Our target is a BclA C-terminal domain-containing protein from Bacillales. The site we are looking at is a surface of strands and neighbouring loops, with acidic side chains and a tryptophan in one part and a patch of leucine, proline and phenylalanine in another.

Here is the target sequence: MLNILDFEFEEVPIGGGSLPLAVNAGASELPLTEIWLSVTGSNQYIFMYSTIGWQAQITTTSIAPELVFRIRRGGFGTNSPIVFQTSDSALLIGNTAISMNIGMTTAFNHTELPPMSVIGVAQQYFLTVQNIGVGNASIVGPVNLTGFVLG

And here is the starting design, a helical minibinder of 66 residues: SLKRIRAVKKALSYAEGYFETKAAYEADGSPDNLQLFAFFSDRMEGYTDEEIAEIIKESRAWLAAQ

The predicted pose of the binder on its target:
């Protein structure tokens, strides 16, 4: 039987913290939130899940934003390992005569057996976002990252 | 306890990130640097720079003693 050995979550509600956060085309990868989890033995699994509310800004000339959401261990910079990555997009076919925002929700989960080097050490996991598309977007919330250690 | 170690590491991470991103933003006021600084500023809301520096000092000392 699996037991919950550790649990942490962070949530920024709609409009909380420094939201809305602009994630425009060409911007660098940005941290959204982070949690810390402790693995105390071998064969313990980390389960994480996230929900992020965001908006694509559509203009008469814009093409879709494409947001990459990542979980990185140990930091949010390019030297920190990516343990999970997913992307989402708000494509609009055709041109529009008016500007509009399209609301999006991205949700995902991740399960890993962490490396032996992290056993006995509290580990930081960052949730990050990067816009790799040519359209603009903003993170409006919620931003949730929840983690369990199962064993 | 692992819970207390986690809380202290988290506080240290935010406090160090605050000064690191503040210095980067002051050197280069780009939109990216502003947003990075804003991330850490939000997490350190209500603290003065002197208080944040003390958190770094105390957290490092506490962790070294563990």
């Amino acid at each position: 039987m699996l037991n919950i050995l550790d649990f942490e979550f962070e949530e920024v509600p709609i409009g909380g913290g420094s939201l809305p956060l602009a994630v425009n085309a060409g911007a660098s990868e940005l941290p959204l939130t982070e949690i810390w989890l402790s693995v105390t033995g071998s064969n313990q699994y980390i389960f994480m899940y996230s929900t992020i509310g965001w908006q694509a800004q559509i203009t008469t000339t814009s093409i879709a934003p494409e947001l990459v959401f990542r979980i990185r261990r140990g930091g949010f910079g390019t030297n920190s390992p990516i343990v999970f990555q997913t992307s989402d997009s708000a494509l609009l076919i055709g041109n529009t005569a008016i500007s509009m925002n399209i609301g999006m929700t991205t949700a995902f989960n991740h399960t890993e057996l962490p490396p032996m080097s992290v056993i006995g050490v509290a580990q930081q996991y960052f949730l990050t976002v990067q816009n790799i598309g040519v359209g603009n977007a903003s993170i409006v919330g919620p931003v949730n990252l929840t983690g369990f250690v199962l064993g | 306890s692992l819970k207390r170690i986690r809380a202290v590491k988290k506080a240290l991470s935010y406090a160090e990130g605050y000064f690191e991103t503040k210095a980067a933003y002051e050197a280069d006021g780009s939109p990216d640097n502003l947003q990075l600084f804003a991330f850490f500023s939000d997490r350190m809301e209500g603290y003065t720079d002197e208080e944040i520096a003390e958190i770094i000092k105390e957290s490092r000392a506490w962790l070294a003693a563990q």

All the structures and binding outcomes that follow are computed, and none has been measured in an experiment.

At the start, the binder's first helix lies against the target's W36 and the acidic D6, E8, E10 and E34. Its second helix covers the target's L21, F76, F126 and the stretch from L30 to T33. Each variant is made from, and compared with, the best design so far, which I call the baseline.

We begin with F39Y, in the second helix, where the phenylalanine rests on the target's P31, L32, T33 and F126. Predicted binding is greatly improved, and this becomes the baseline. The tyrosine keeps that packing and adds a hydrogen bond to the target's E34, while the binder's Y14 gives up its own bond to that glutamate. The likely benefit is a hydroxyl that reaches a polar partner while the ring stays seated.

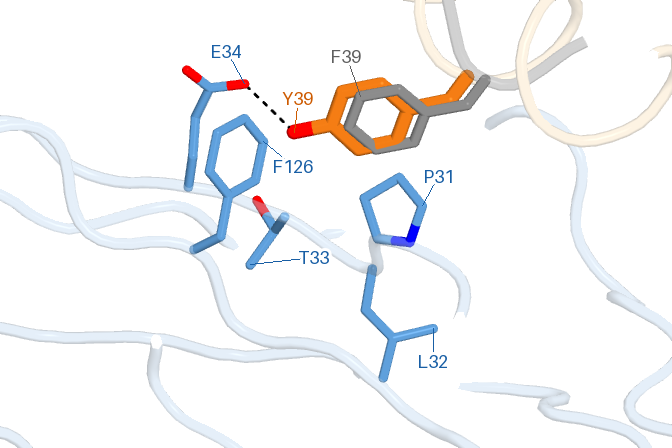
F39Y is shown with the old side chain in gray, the new one in orange, and target residues P31, L32, T33, E34 and F126 in blue. These views use one predicted model apiece and draw its polar contacts as dashes; the discussion ignores those that don't recur across predictions.

Now take K10E together with D42A. In the first helix, K10 forms salt bridges with the target's E8 and E10 and leans on W36; in the second, D42 touches the target's G17 and hydrogen-bonds to S18. Predicted affinity decreases sharply, so we keep the baseline. The binder can no longer be placed reliably on the target. A glutamate facing other glutamates would plausibly be repelled, but we cannot separate that from the loss of D42.

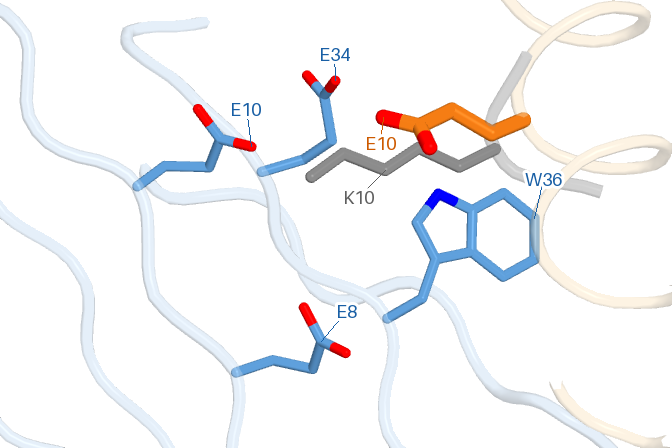
K10E is shown beside target residues E8, E10, E34 and W36.

R6L changes a first-helix arginine that pairs with the target's D6, hydrogen-bonds to the backbone of W36, and lies against W36, L37 and A122. This variant comes out behind in the prediction and is set aside. Leucine keeps the packing and adds the target's S38, but makes no polar contacts, and the binder's K10 loses its bridge to E8. A shorter, branched side chain may fit this spot less well than a long, flexible one.

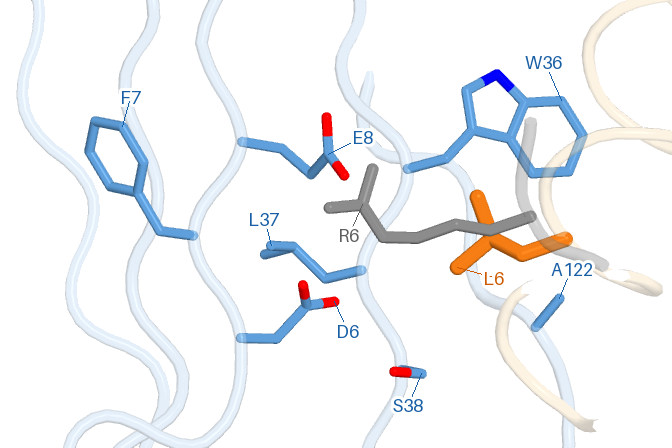
R6L appears among target residues including D6, W36, L37, S38 and A122.

With K10N, a small neutral amide replaces the lysine that spans the target's E8, E10 and W36. The mutation is predicted to weaken binding severely, and the baseline stands. Asparagine touches W36 and hydrogen-bonds to it, but the salt bridges are gone, and the binder's R6 and S13 no longer pack against that tryptophan. This acidic patch seems to call for both the charge and the reach of lysine.

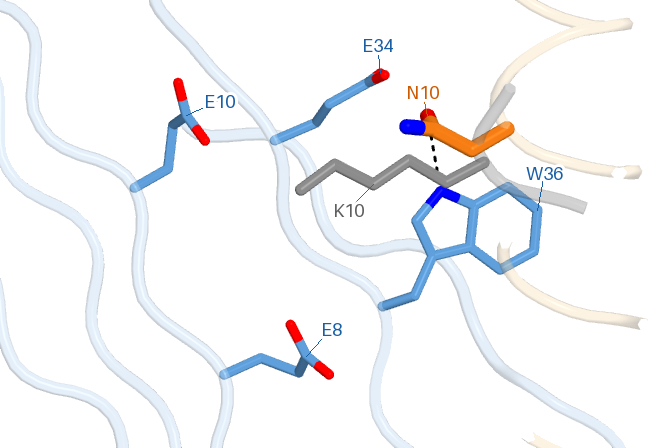
K10N is drawn with the target's E8, E10, E34 and W36.

One turn along the first helix we have Y14H, at a tyrosine that now rests against the target's E34 without a hydrogen bond. Predicted affinity increases, and we carry H14 forward with Y39. Histidine both touches E34 and hydrogen-bonds to it. Its smaller ring probably places a donor where it can share the glutamate with the binder's Y39.

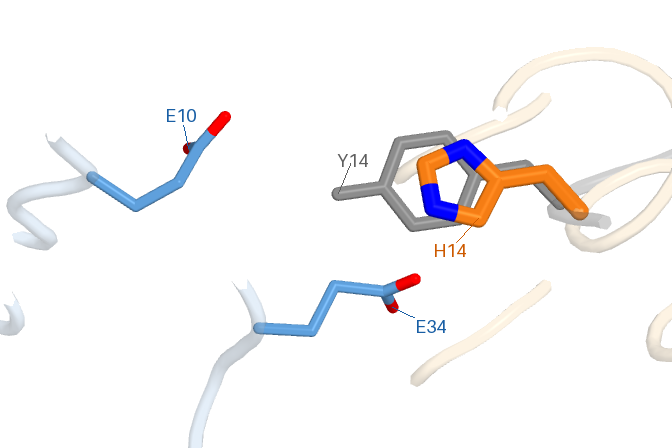
Y14H is shown next to target residues E10 and E34.

Back on the second helix, R43F replaces an arginine that only grazes the target's L32, T33 and E34. The result is expected to be a weaker binder, so we leave it. Phenylalanine is just as loosely engaged, brushing the target's E10, T33 and E34. The contacts offer no clear explanation, although a wholly nonpolar ring may be a poor neighbour for those glutamates.

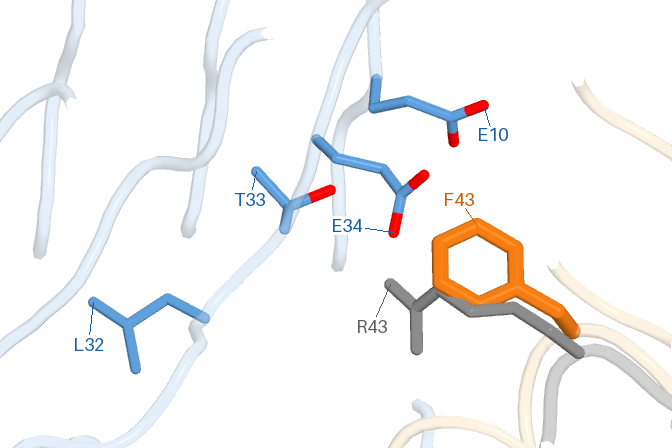
R43F appears with the target's E10, L32, T33 and E34.

K10Y puts an aromatic ring in place of the lysine that bridges to the target's E8 and E10 and lies on W36. Predicted binding is reduced, and lysine stays. Tyrosine preserves the W36 contact and hydrogen-bonds to E10, while the binder's R6 and R43 pick up salt bridges to E8 and E10, respectively. Apparently these do not make up for a positive charge at position 10 itself.

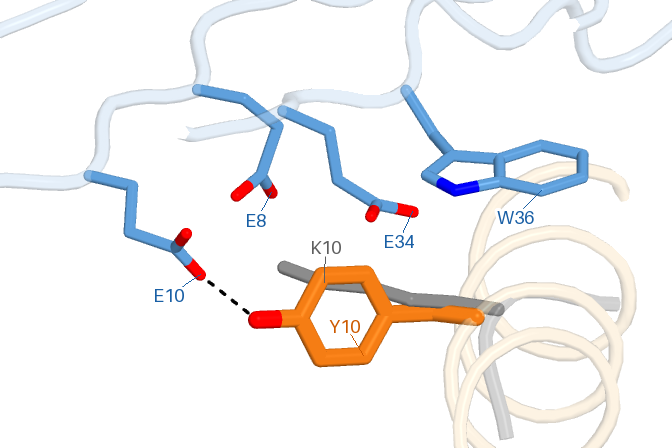
K10Y is shown against target residues E8, E10, E34 and W36.

Consider L36D combined with R43N. The binder's L36 sits on the target's L30, P31 and F76, while R43 makes only glancing contact with L32, T33 and E34. This pair falls far behind in the prediction and is dropped. No dependable bound arrangement emerges. Putting a charge against a hydrophobic patch is the likelier problem, since aspartate would have to shed water with nothing to pair with, but neither mutation is tested alone.

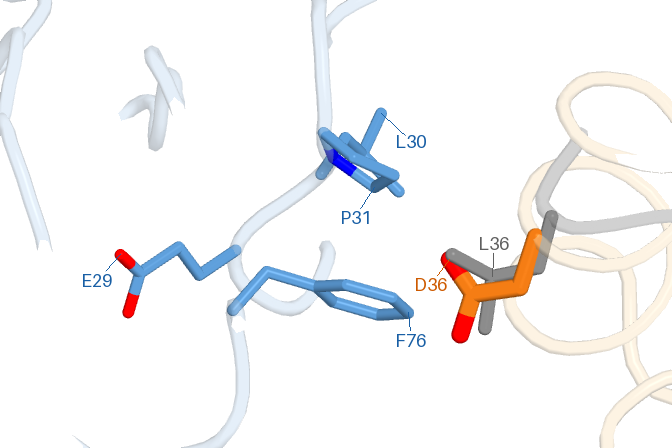
L36D is drawn beside the target's E29, L30, P31 and F76.

R6M with K10L makes hydrophobic substitutions at the basic residues that flank the target's W36 and pair with its D6, E8 and E10. Predicted binding is greatly reduced, leaving the baseline as it is. Both new side chains still touch W36, but neither can form a salt bridge, and the binder's K3 takes over D6 and E8. The lost charge at position 10 is a reasonable suspect, given the single mutations there, though this variant cannot apportion the blame.

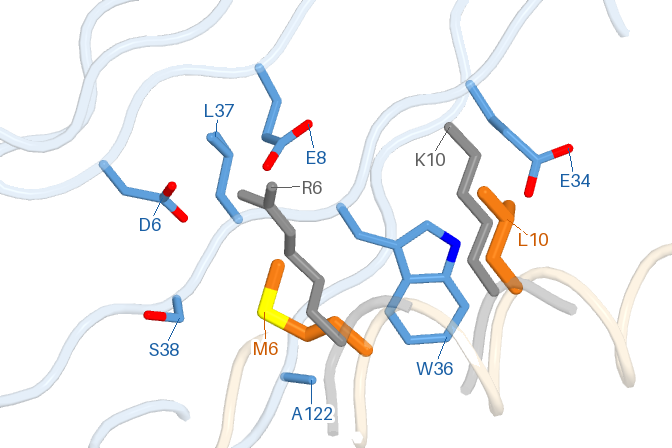
R6M and K10L are shown with target residues including D6, E8, E34 and W36.

F40L exchanges one hydrophobic residue for another in the second helix, where the phenylalanine's partner is the target's F76. Predicted affinity decreases steeply, and we retain F40. Leucine finds no lasting contact with the target, and the binder's Q35, L36 and Y39 lose their contacts with L21, L30 and L32, respectively. I infer that the larger ring reaches F76 and helps seat this whole stretch of helix.

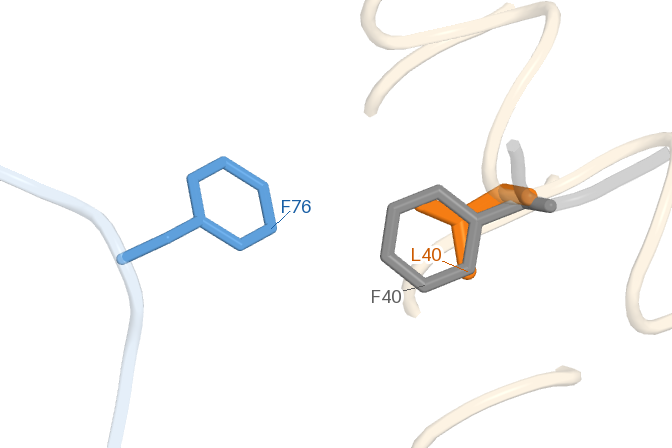
F40L appears alongside the target's F76.

Next, R6K and Q35H alter one position in each helix. R6 engages the target's D6, W36 and A122, and Q35 lies over its L21 and L30. Together they are predicted to strengthen binding, and both join the baseline. Lysine keeps the D6 salt bridge and the bond to the W36 backbone, and also touches L37. Histidine keeps the glutamine's packing and adds hydrogen bonds to the target's S18 and the backbone of P31. Those bonds could explain the gain, but we cannot credit either mutation separately.

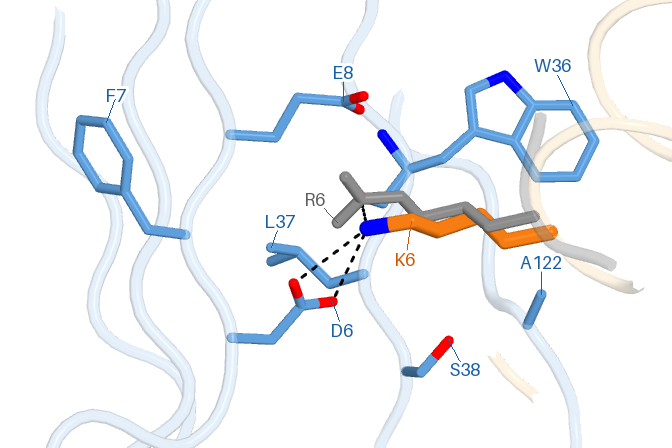
R6K is shown among target residues including D6, W36, L37 and A122.

L2M and D32N sit near the beginnings of their helices. L2 touches the target's T40, while D32 hydrogen-bonds to the backbone of its S28 and contacts L30. Predicted binding is essentially unchanged, and neither is adopted. Methionine shifts to the target's S38, G120 and A122, and asparagine keeps L30 but loses the hydrogen bond. These positions may be tolerant, or the effects may cancel.

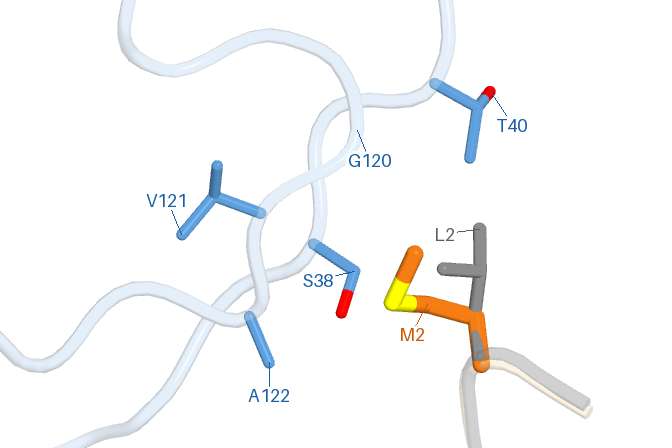
L2M is drawn with the target's S38, T40, G120, V121 and A122.

F40P puts proline in place of the ring that meets the target's F76. This variant is expected to be a far weaker binder, and it is discarded. The prediction cannot settle on how the chains fit together. Proline removes the aromatic contact and lacks the backbone hydrogen that a helix uses, so it probably disturbs both the packing and the helix.

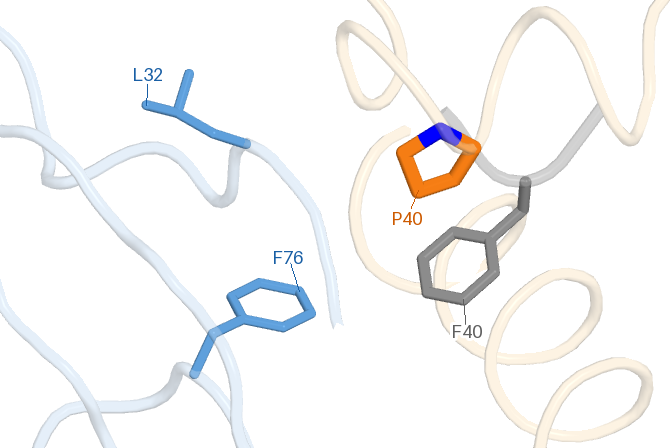
F40P is shown near target residues L32 and F76.

In K6M, we replace the lysine that pairs with the target's D6, bonds to the W36 backbone, and rests on W36, L37 and A122. The variant comes out about level in the prediction, so K6 remains. Methionine loses the polar contacts but keeps the packing, and the binder's L2 moves from T40 to the target's S38, G120 and V121. This suggests that a long, flexible shape matters more than charge at position 6.

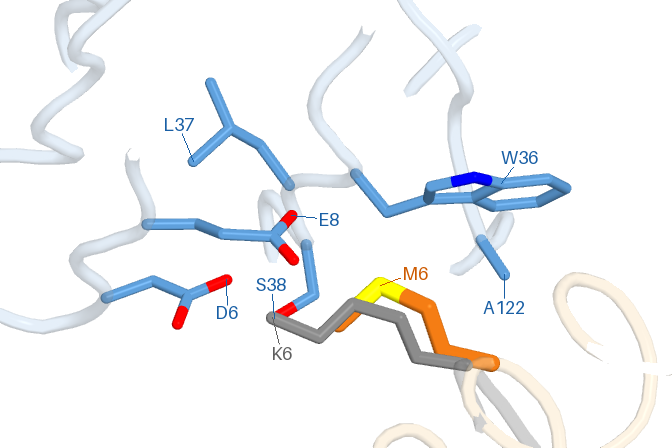
K6M appears with target residues including D6, W36, L37 and A122.

K6F substitutes an aromatic ring for that same lysine, with its contacts to the target's D6, W36, L37 and A122. It is predicted to weaken binding and is not kept. Phenylalanine lies on the target's L37, S38, V121 and A122, leaving D6 and W36. The binder's K10 also loses E8, and its S13 loses a hydrogen bond to Q124. The rigid ring probably cannot follow the surface beside W36 as an unbranched chain can.

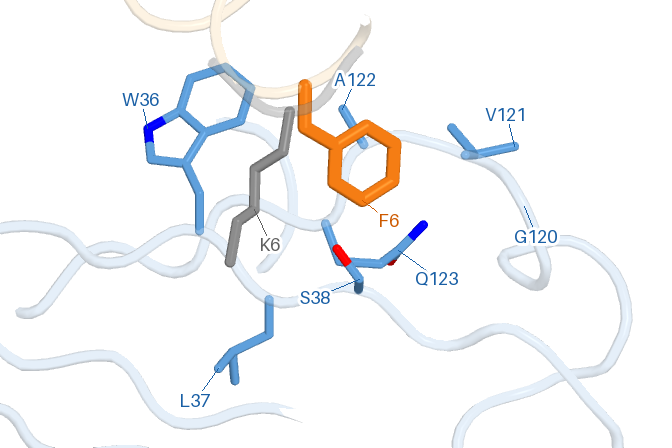
K6F is drawn among target residues including W36, L37, S38, V121 and A122.

R43Y changes an arginine that, in this baseline, hydrogen-bonds to the target's T33. Predicted affinity stays about the same, and we keep the arginine. Tyrosine rests against the target's E34 instead, and the binder's K10 loses its bridge to E8. The hydroxyl may suit these polar surroundings better than phenylalanine's bare ring, although those variants come from different baselines.

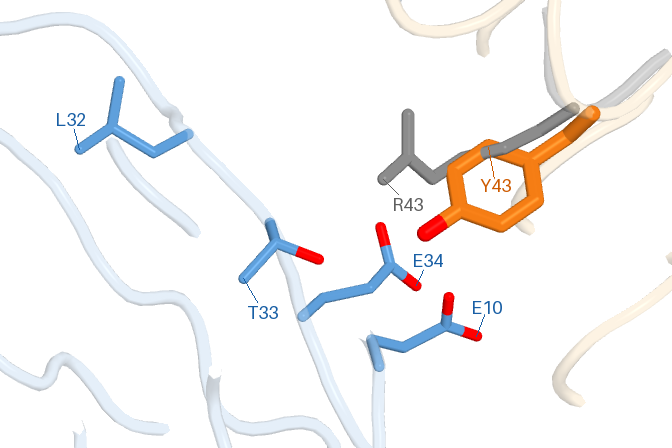
R43Y is shown beside the target's E10, L32, T33 and E34.

The best design overall therefore carries R6K, Y14H, Q35H and F39Y. Its interface is modelled with confidence, and its predicted binding is greatly improved over the start. Here is its sequence: SLKRIKAVKKALSHAEGYFETKAAYEADGSPDNLHLFAYFSDRMEGYTDEEIAEIIKESRAWLAAQ

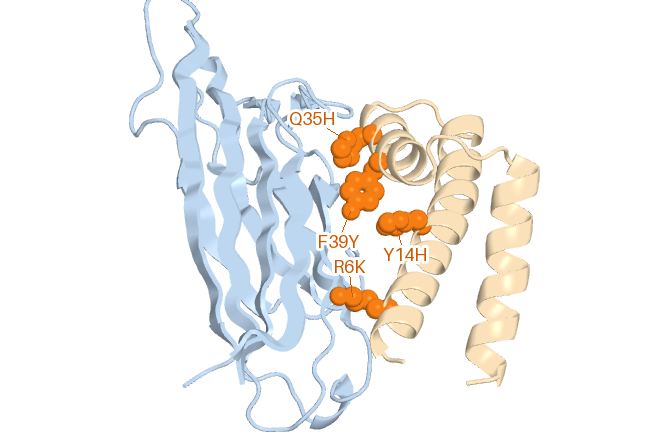
The whole final complex is shown with the target in pale blue, the binder in pale orange, and the side chains at R6K, Y14H, Q35H and F39Y as orange spheres.

So what does this target want from a binder? On the first helix, the predictions favor lysine at position 10, facing the target's E8 and E10 and lying on W36. At position 6 they favor a long, unbranched side chain, with lysine and methionine about equal. Histidine at 14 and tyrosine at 39 each offer a hydrogen bond to the target's E34, and each improves predicted binding as a single mutation, the tyrosine most of all.

On the second helix, the predictions favor covering the hydrophobic patch, with the binder's Y39 on P31, L32 and F126, and its F40 on F76. Leucine at 36 and histidine at 35 fit that picture, though their evidence comes from paired mutations. The changes to avoid, by these predictions, are removing the positive charge at 10, putting leucine or phenylalanine at 6, putting phenylalanine at 43, replacing the ring at 40 with leucine or proline, and, probably, placing an acid against the hydrophobic patch.